# Designing a minibinder against a Paenibacillus A/B barrel protein

The starting design is an 83-residue minibinder, and its target is a stress-response A/B barrel domain-containing protein from Paenibacillus. All structures and binding effects here come from computation, not measurement.

Target sequence: MSTSKEWIRHMVIFDLKHPQGSSEAAAFLEDGERILTSIPYVRQFAASGQISLKNDYQYVFTMDFKDEEDYRLYNEHSSHASFVKERWESEVSRFLEIDFRVPAGASS

Starting design: SRRRDDDDADEFFEAFYNFALAMLEDGDSVDVTVTMKDEDGNEEEIPVRLNSPDDLEAFMDALEQSGEDSIEYLRDFAERRES

Predicted starting complex, target first:
Amino acid sequence: MSTSKEWIRHMVIFDLKHPQGSSEAAAFLEDGERILTSIPYVRQFAASGQISLKNDYQYVFTMDFKDEEDYRLYNEHSSHASFVKERWESEVSRFLEIDFRVPAGASS
Amino acid sequence: SRRRDDDDADEFFEAFYNFALAMLEDGDSVDVTVTMKDEDGNEEEIPVRLNSPDDLEAFMDALEQSGEDSIEYLRDFAERRES
């Protein structure tokens, strides 16, 4: 039975304490993508440099979850918790996270 | 027109704006939860309801201010929308 539940889009823009372009910054982004996409609830993950003129954050992670339960399970997942404790908390200097609902059939 | 989501990976913030504007122009509200941490370690979760394209523009302006300073700008924006 198909679900028509609204998806959750989770977007985080952030700066690193590492200089932009440094090997430490590249490693953070590569490790973040590898670790976070290993979590089964994560959909449509993307990481890139932030280029909007409306803010001056350096980087973007975005991902989707099919419902609130998957988002909660992601937040509780041990890989997520470890990444937050071991990498995010020490290497990110500031961030802004935006979560909003996207209808699953919005494109139709 | 057809979306090109696989080519737009590096413009996620713009994609949010365009999606939200379309919803608002159709008369729908957009519920957004913003979580942010500034350089002083202040972290807060701020629910925001956008009810019009004007709300969206003000929200995007508030996000721009928050990129320089603190949670305070966005919280102030959210409080103005509760009335």

The binder's first strand runs alongside a target strand, with binder Thr33, Thr35 and Lys37 forming backbone hydrogen bonds to target Asp99, Glu97 and Phe95, respectively. Just beyond, binder Glu39 lies against target Arg94 and near target Asp15.

The binder's first helix lays aromatic rings on the target's sheet. Phe12 meets target Met11, Val60 and Thr62, Phe13 meets target Ile98, and Phe16 and Phe19 share target Phe100. From the second helix, Leu63 reaches target Leu96. Each design below is built from, and compared with, the best so far, called the working design.

## 1. Ala9Val, Asp31Pro and Ser66Lys

Together, Ala9Val, Asp31Pro and Ser66Lys are predicted to strengthen binding. In the first helix, Ala9 grazes target Ser48, while Val9 has no consistent partner. Strand position 31 stays loosely beside target Asp99 to Arg101, and loop position 66 trades a light touch on target Tyr57 for one on Leu53 to Asn55.

Removing an acid near target Asp99 might help, but these faint contacts do not explain the gain, and no substitution can be credited alone. All three enter the working design.

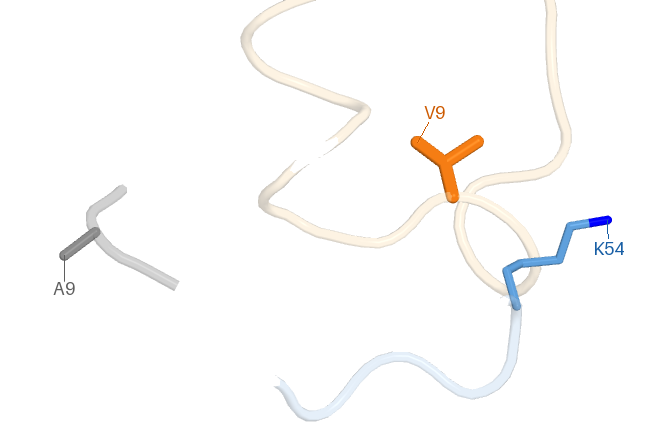
Ala9Val near target Lys54, with the old binder overlaid on the new pose; in close-ups the old side chain is gray, the new one orange and target residues blue. These views use one predicted model apiece and draw its polar contacts as dashes; the description keeps to bonds found in a majority of the models.

## 2. Lys37Gln

With Lys37Gln, the binder may well bind less avidly in the model. This strand residue still rests against target Phe95, but its backbone hydrogen bond to that residue disappears. The pose shifts, and binder Glu39 loses a salt bridge to target Arg94. Glutamine has the same backbone groups as lysine, so the cost probably reflects the shifted pose more than the side chain itself. Lys37 stays.

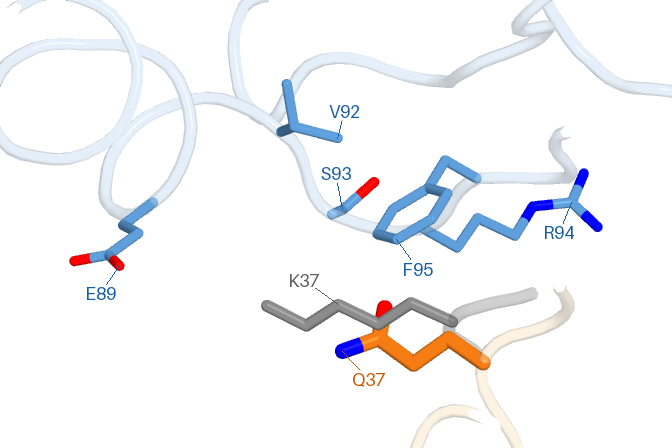
Lys37Gln beside target Arg94 and Phe95.

## 3. Lys66Asn

Lys66Asn is predicted to underperform the working design. Lysine skims target Leu53 to Asn55, whereas the shorter, neutral asparagine skims Asn55 to Tyr57. Binder Asp10 also loses its contact with target Ser52. A long, positive side chain may suit this target loop, which includes Asp56, though the contacts are too light to be sure. Lys66 is retained.

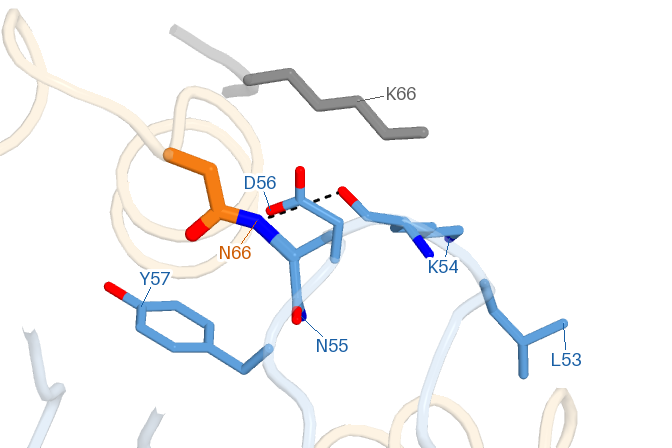
Lys66Asn along the target loop from Leu53 to Tyr57.

## 4. Asp10Glu

With Asp10Glu, the binder likely ranks below the working design in predicted binding. Asp10, in the first helix, sits against target Gln50 and Ser52. Glutamate gives up Gln50 but hydrogen-bonds to Ser52, and binder Val34 gains contact with target Leu96.

The charge is unchanged, so the longer side chain may simply fit the loop less well. A new hydrogen bond does not guarantee a better interface, and Asp10 stays.

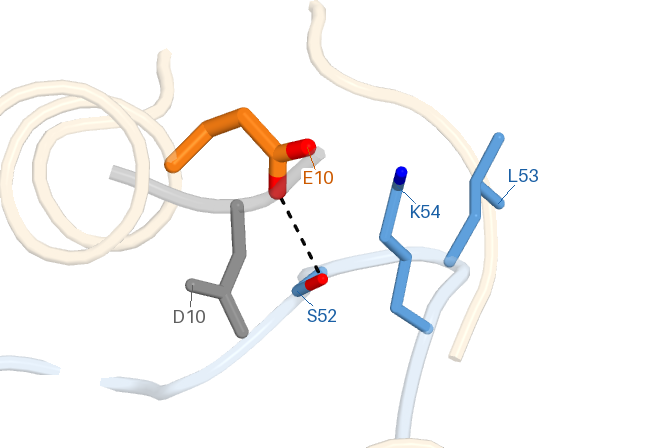
Asp10Glu near target Ser52, Leu53 and Lys54, with the old binder overlaid on the new pose.

## 5. Phe19Tyr, Pro31Ala and Glu43Arg

The variant with Phe19Tyr, Pro31Ala and Glu43Arg is a weaker predicted binder than the working design. Tyrosine keeps the helix's contacts with target Phe100, Val102 and Pro103, and hydrogen-bonds to the backbone of target Arg101. Positions 31 and 43 remain marginal, the latter brushing target Phe95 from the second strand.

Binder Glu39 loses its salt bridge to target Arg94, which may contribute, but the responsible substitution cannot be singled out. None is kept.

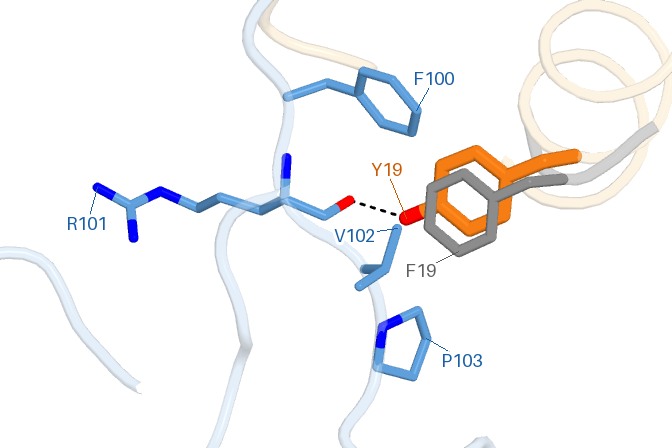
Phe19Tyr against target Phe100, Arg101, Val102 and Pro103.

## 6. Asp8Ser, Asp28Glu and Thr33Asn

Asp8Ser, Asp28Glu and Thr33Asn jointly strengthen predicted binding. Loop positions 8 and 28 make no lasting contact before or after, and Asn33 keeps the backbone hydrogen bond that threonine makes to target Asp99. The contacts offer no explanation, although shedding a charge from the acidic stretch before the first helix could matter. All three are carried forward.

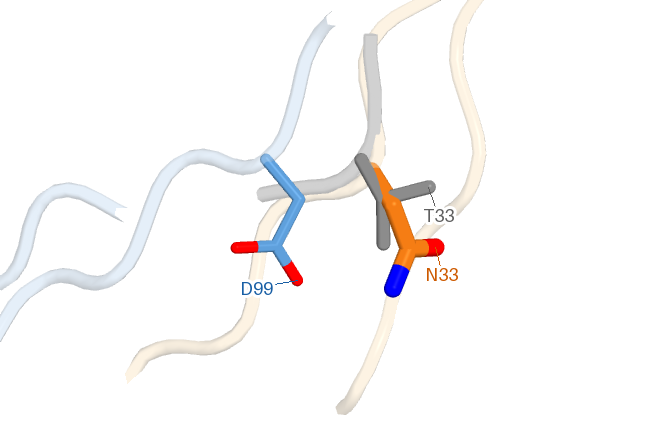
Thr33Asn opposite target Asp99.

## 7. Asp10Ala, Phe12Met and Glu39Lys

With Asp10Ala, Phe12Met and Glu39Lys, the binder is expected to bind much less avidly. Alanine loses the contacts Asp10 makes with target Ser52 and Leu53. Met12 keeps target Met11 and also reaches Val60 and Thr62. In the loop, Lys39 only grazes target Ser93 and Arg94, where glutamate lies against the arginine. Binder Glu64 also leaves target Lys54.

Losing either acid could be costly, but this design cannot separate their effects from that of methionine. The working design stands.

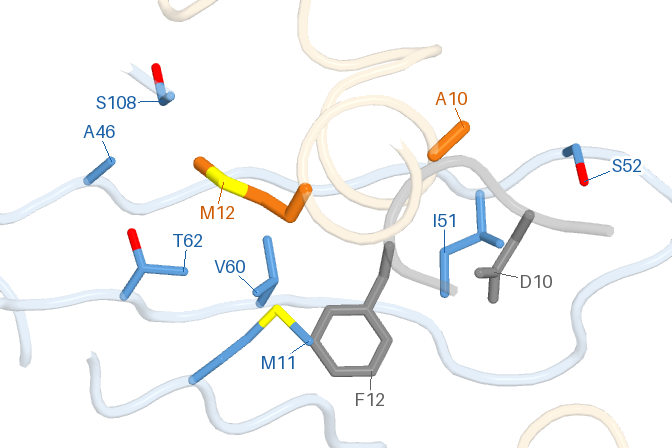
Phe12Met and Asp10Ala, with target residues including Met11, Ser52, Val60 and Thr62.

## 8. Lys37Gln

Lys37Gln, now on the updated working design, is predicted to perform about as well as lysine. This time glutamine preserves both the side-chain contact and the backbone hydrogen bond with target Phe95. Read alongside design 2, this suggests that intact strand pairing matters more here than a positive charge. With nothing gained, Lys37 remains.

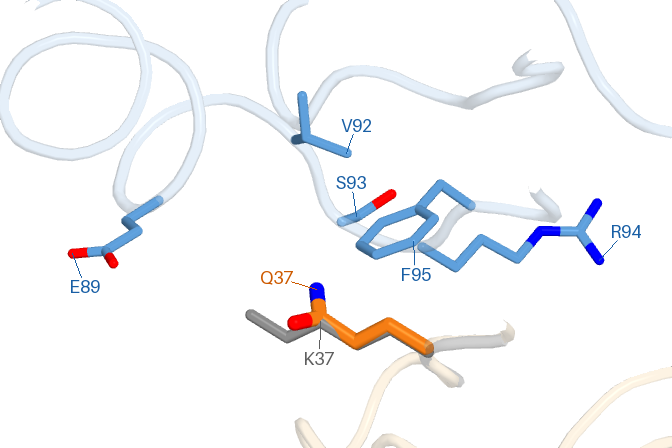
Lys37Gln with target Val92, Ser93, Arg94 and Phe95.

## 9. Phe16Asn

With Phe16Asn, the binder likely ranks far below the working design in predicted binding. Phe16 projects from the first helix onto target Phe100, and with asparagine there the complex cannot be modelled reliably, so no new contacts can be read. A small polar amide is presumably a poor replacement for a ring on this hydrophobic surface, and it may also destabilize the helix. Phe16 is kept.

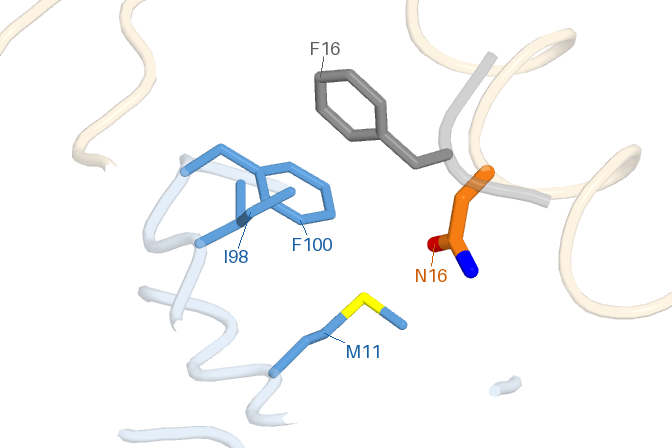
Phe16Asn near target Met11, Ile98 and Phe100, with the variant overlaid on the earlier design's pose.

## 10. Glu11Asp

The Glu11Asp variant is computed to bind about as well as the working design. Glu11, in the first helix, has no regular partner, while aspartate touches and hydrogen-bonds to target Ser52 in a shifted pose. As in design 4, a new bond to this serine brings no net benefit, perhaps because exposed polar groups bond just as readily to water. Glu11 stays.

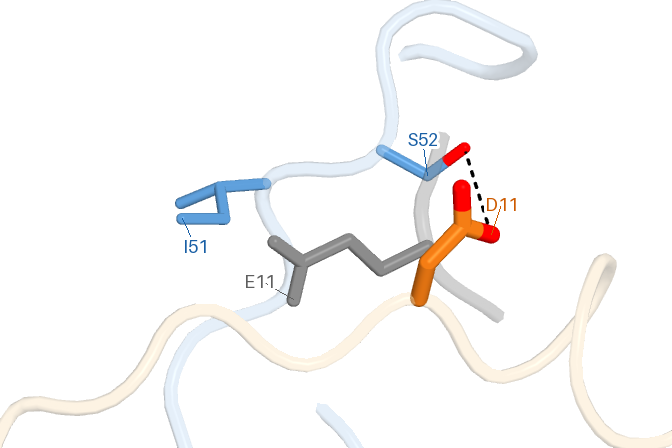
Glu11Asp beside target Ile51 and Ser52.

## 11. Thr35Val

Thr35Val strengthens binding in the prediction. Both residues lie against target Phe95 and Glu97 and make the backbone hydrogen bond to Glu97. Valine has nearly threonine's shape, with a methyl replacing the hydroxyl. It probably preserves the strand while offering a more hydrophobic surface to the Phe95 ring and the carbon chain of Glu97.

The gain comes despite binder Glu64 losing contact with target Lys54. Val35 joins the working design.

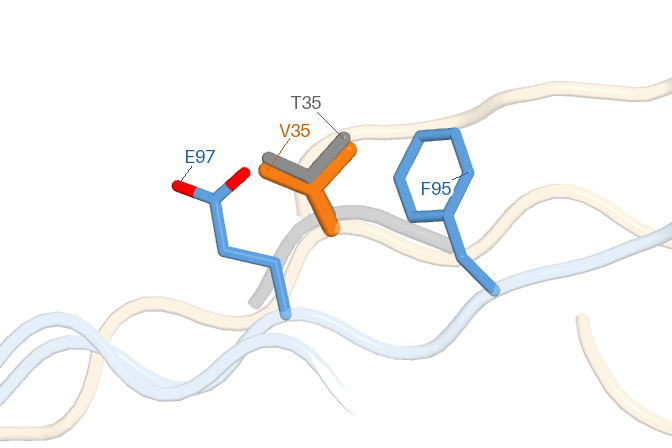
Thr35Val against target Phe95 and Glu97.

## 12. Glu43Leu

With Glu43Leu, the modelled binder may well bind less avidly. From the second strand, leucine only brushes target Phe95, just as glutamate does, and binder Phe13 loses contact with target Leu96. The local contacts do not account for the decline. Unlike position 35, this site may be too distant from the ring to profit from hydrophobicity. Glu43 is retained.

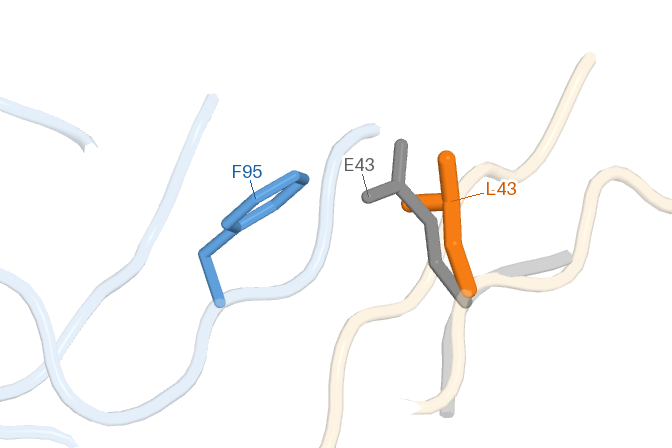
Glu43Leu near target Phe95.

## 13. Glu39Lys

Glu39Lys alone is predicted to underperform the working design by a wide margin. Glutamate lies against target Arg94 while tolerating the like charge of target Asp15. Lysine removes that repulsion but sets a positive charge beside the arginine. Elsewhere, binder Val9 trades target Tyr59 for Ser52, and binder Phe13 loses target Leu96.

Arg94 thus appears to govern the charge preference here, and this substitution could explain much of the loss in design 7. Glu39 stays.

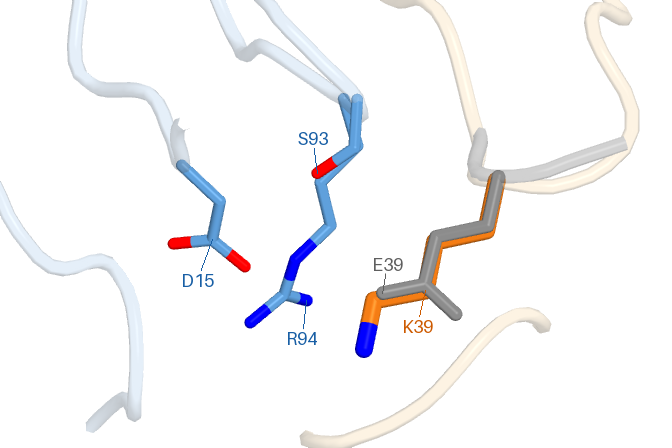
Glu39Lys among target Asp15, Ser93 and Arg94.

## 14. Phe13Trp, Val32Arg and Glu39Leu

With Phe13Trp, Val32Arg and Glu39Leu, the binder likely ranks far below the working design in predicted binding. Beforehand, Phe13 rests on target Ile13 and Leu96, Val32 lies loosely along target Ile98 to Phe100, and Glu39 meets target Arg94. Afterward, no dependable pose emerges.

Tryptophan may crowd its site, arginine brings charge toward hydrophobic residues, and leucine removes the acid facing Arg94. Any of these could contribute, and all three are dropped.

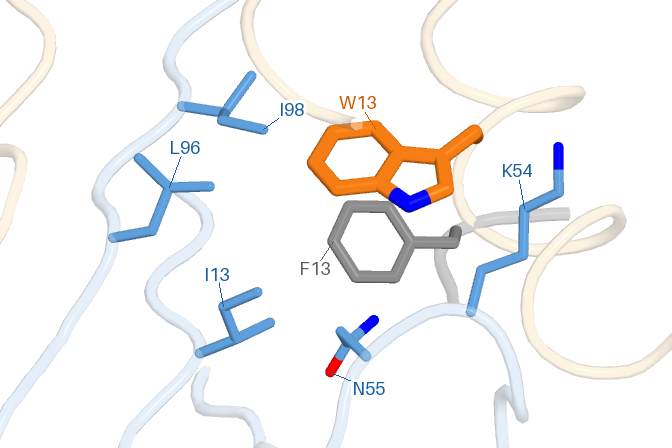
Phe13Trp among target Ile13, Lys54, Asn55, Leu96 and Ile98.

## 15. Asn33Trp

The Asn33Trp variant is a much weaker predicted binder than the working design. The backbone hydrogen bond to target Asp99 survives, and the large ring finds no additional partner. The helix contacts rearrange, with binder Phe12 gaining target Ala46 and binder Phe13 exchanging target Leu96 for Met11.

Since threonine and asparagine are both accommodated, a small polar residue may suit this site, though the contacts do not explain so large a loss. Asn33 remains.

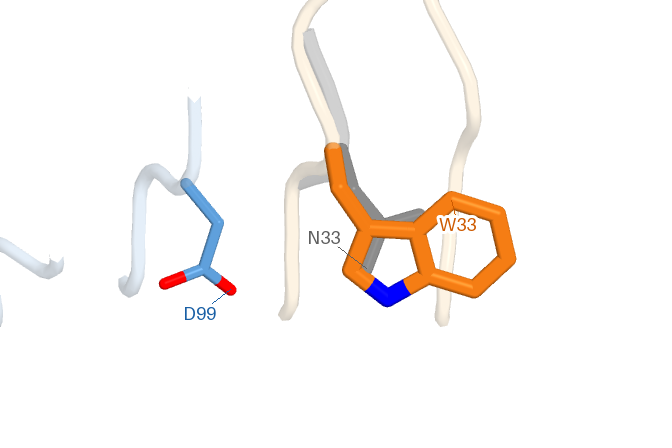
Asn33Trp opposite target Asp99.

## 16. Arg3Ala, Asp7Tyr and Phe19Asn

Arg3Ala, Asp7Tyr and Phe19Asn together weaken predicted binding. Position 3 has no stable contact either way, and Tyr7 loses the light touch Asp7 has on target Ser48 to Gln50. Asn19 gives up target Phe100 and only skims Val102 and Pro103. Binder Val9, Phe12 and Phe13 also change partners.

Removing a ring from this hydrophobic patch is a plausible cause, but it is not tested alone. The working design is unchanged.

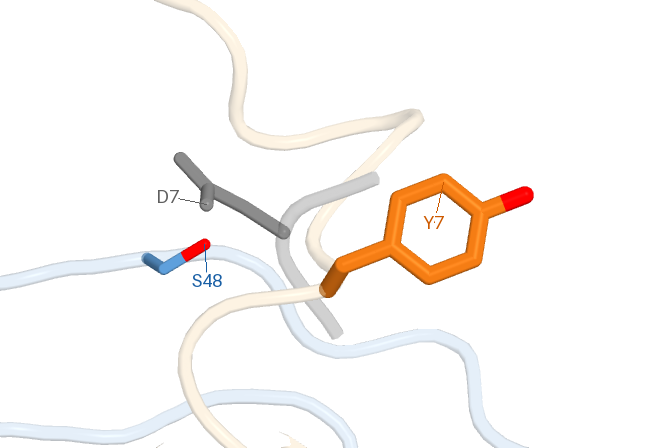
Asp7Tyr near target Ser48.

## 17. Asp7Arg

With Asp7Arg, the binder may well bind more avidly, according to the model. Aspartate, in the loop before the first helix, merely grazes target Ser48 to Gln50. Arginine forms backbone hydrogen bonds with target Gly49 and Gln50, and bonds to both the backbone and side chain of the target's last residue, Ser108. Binder Asp10 gains a hydrogen bond to the backbone of target Asn55, and binder Phe12 gains target Ala46.

Arginine's reach and hydrogen-bond donors probably help seat this loop, and with it the start of the helix. Arg7 is kept.

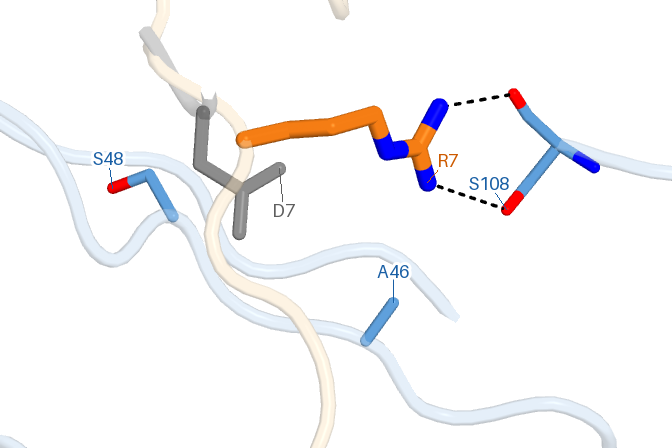
Asp7Arg with target Ala46, Ser48 and Ser108.

## The final design

Design 17 is the best overall, with a confidently modelled interface and far better predicted binding than the start. It carries Asp7Arg, Asp8Ser, Ala9Val, Asp28Glu, Asp31Pro, Thr33Asn, Thr35Val and Ser66Lys.

Final sequence: SRRRDDRSVDEFFEAFYNFALAMLEDGESVPVNVVMKDEDGNEEEIPVRLNSPDDLEAFMDALEQKGEDSIEYLRDFAERRES

In this complex, binder Val9 nestles against target Asn55 and Tyr57 to Val60, and binder Asp10 hydrogen-bonds to target Ser52 and the backbone of Leu53 to Asn55. Binder Arg3 forms a salt bridge with target Glu33, and binder Lys66 rests on target Asp56.

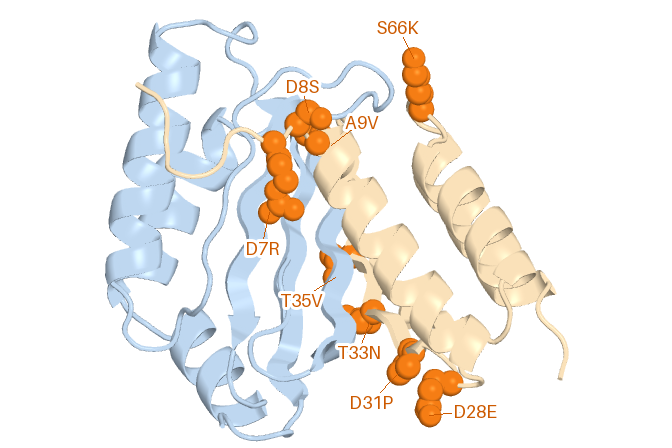
The final complex, with the target pale blue, the binder pale orange and the side chains that differ from the start as orange spheres.

## What this target wants from a binder

The predictions favor a strand paired through binder positions 33, 35 and 37 with target Asp99, Glu97 and Phe95. Position 33 suits a small polar residue and position 35 a hydrophobic valine, while lysine or glutamine serves at 37 provided the pairing holds. Position 39 is best left acidic, facing target Arg94.

They also favor hydrophobic cover for the target's sheet, supplied by binder Phe12, Phe13, Phe16, Phe19 and Leu63. The evidence is clearest for Phe16 on target Phe100, since the other rings change only in combinations and Leu63 is never varied. Around the target loop from Gly49 to Asp56, the preferred binder residues are arginine at 7, aspartate at 10 and lysine at 66.

The changes to avoid, by these predictions, are a positive charge at binder position 39, a small polar residue at 16 and tryptophan at 33. Less severely, they disfavor glutamate at 10, leucine at 43 and asparagine at 66.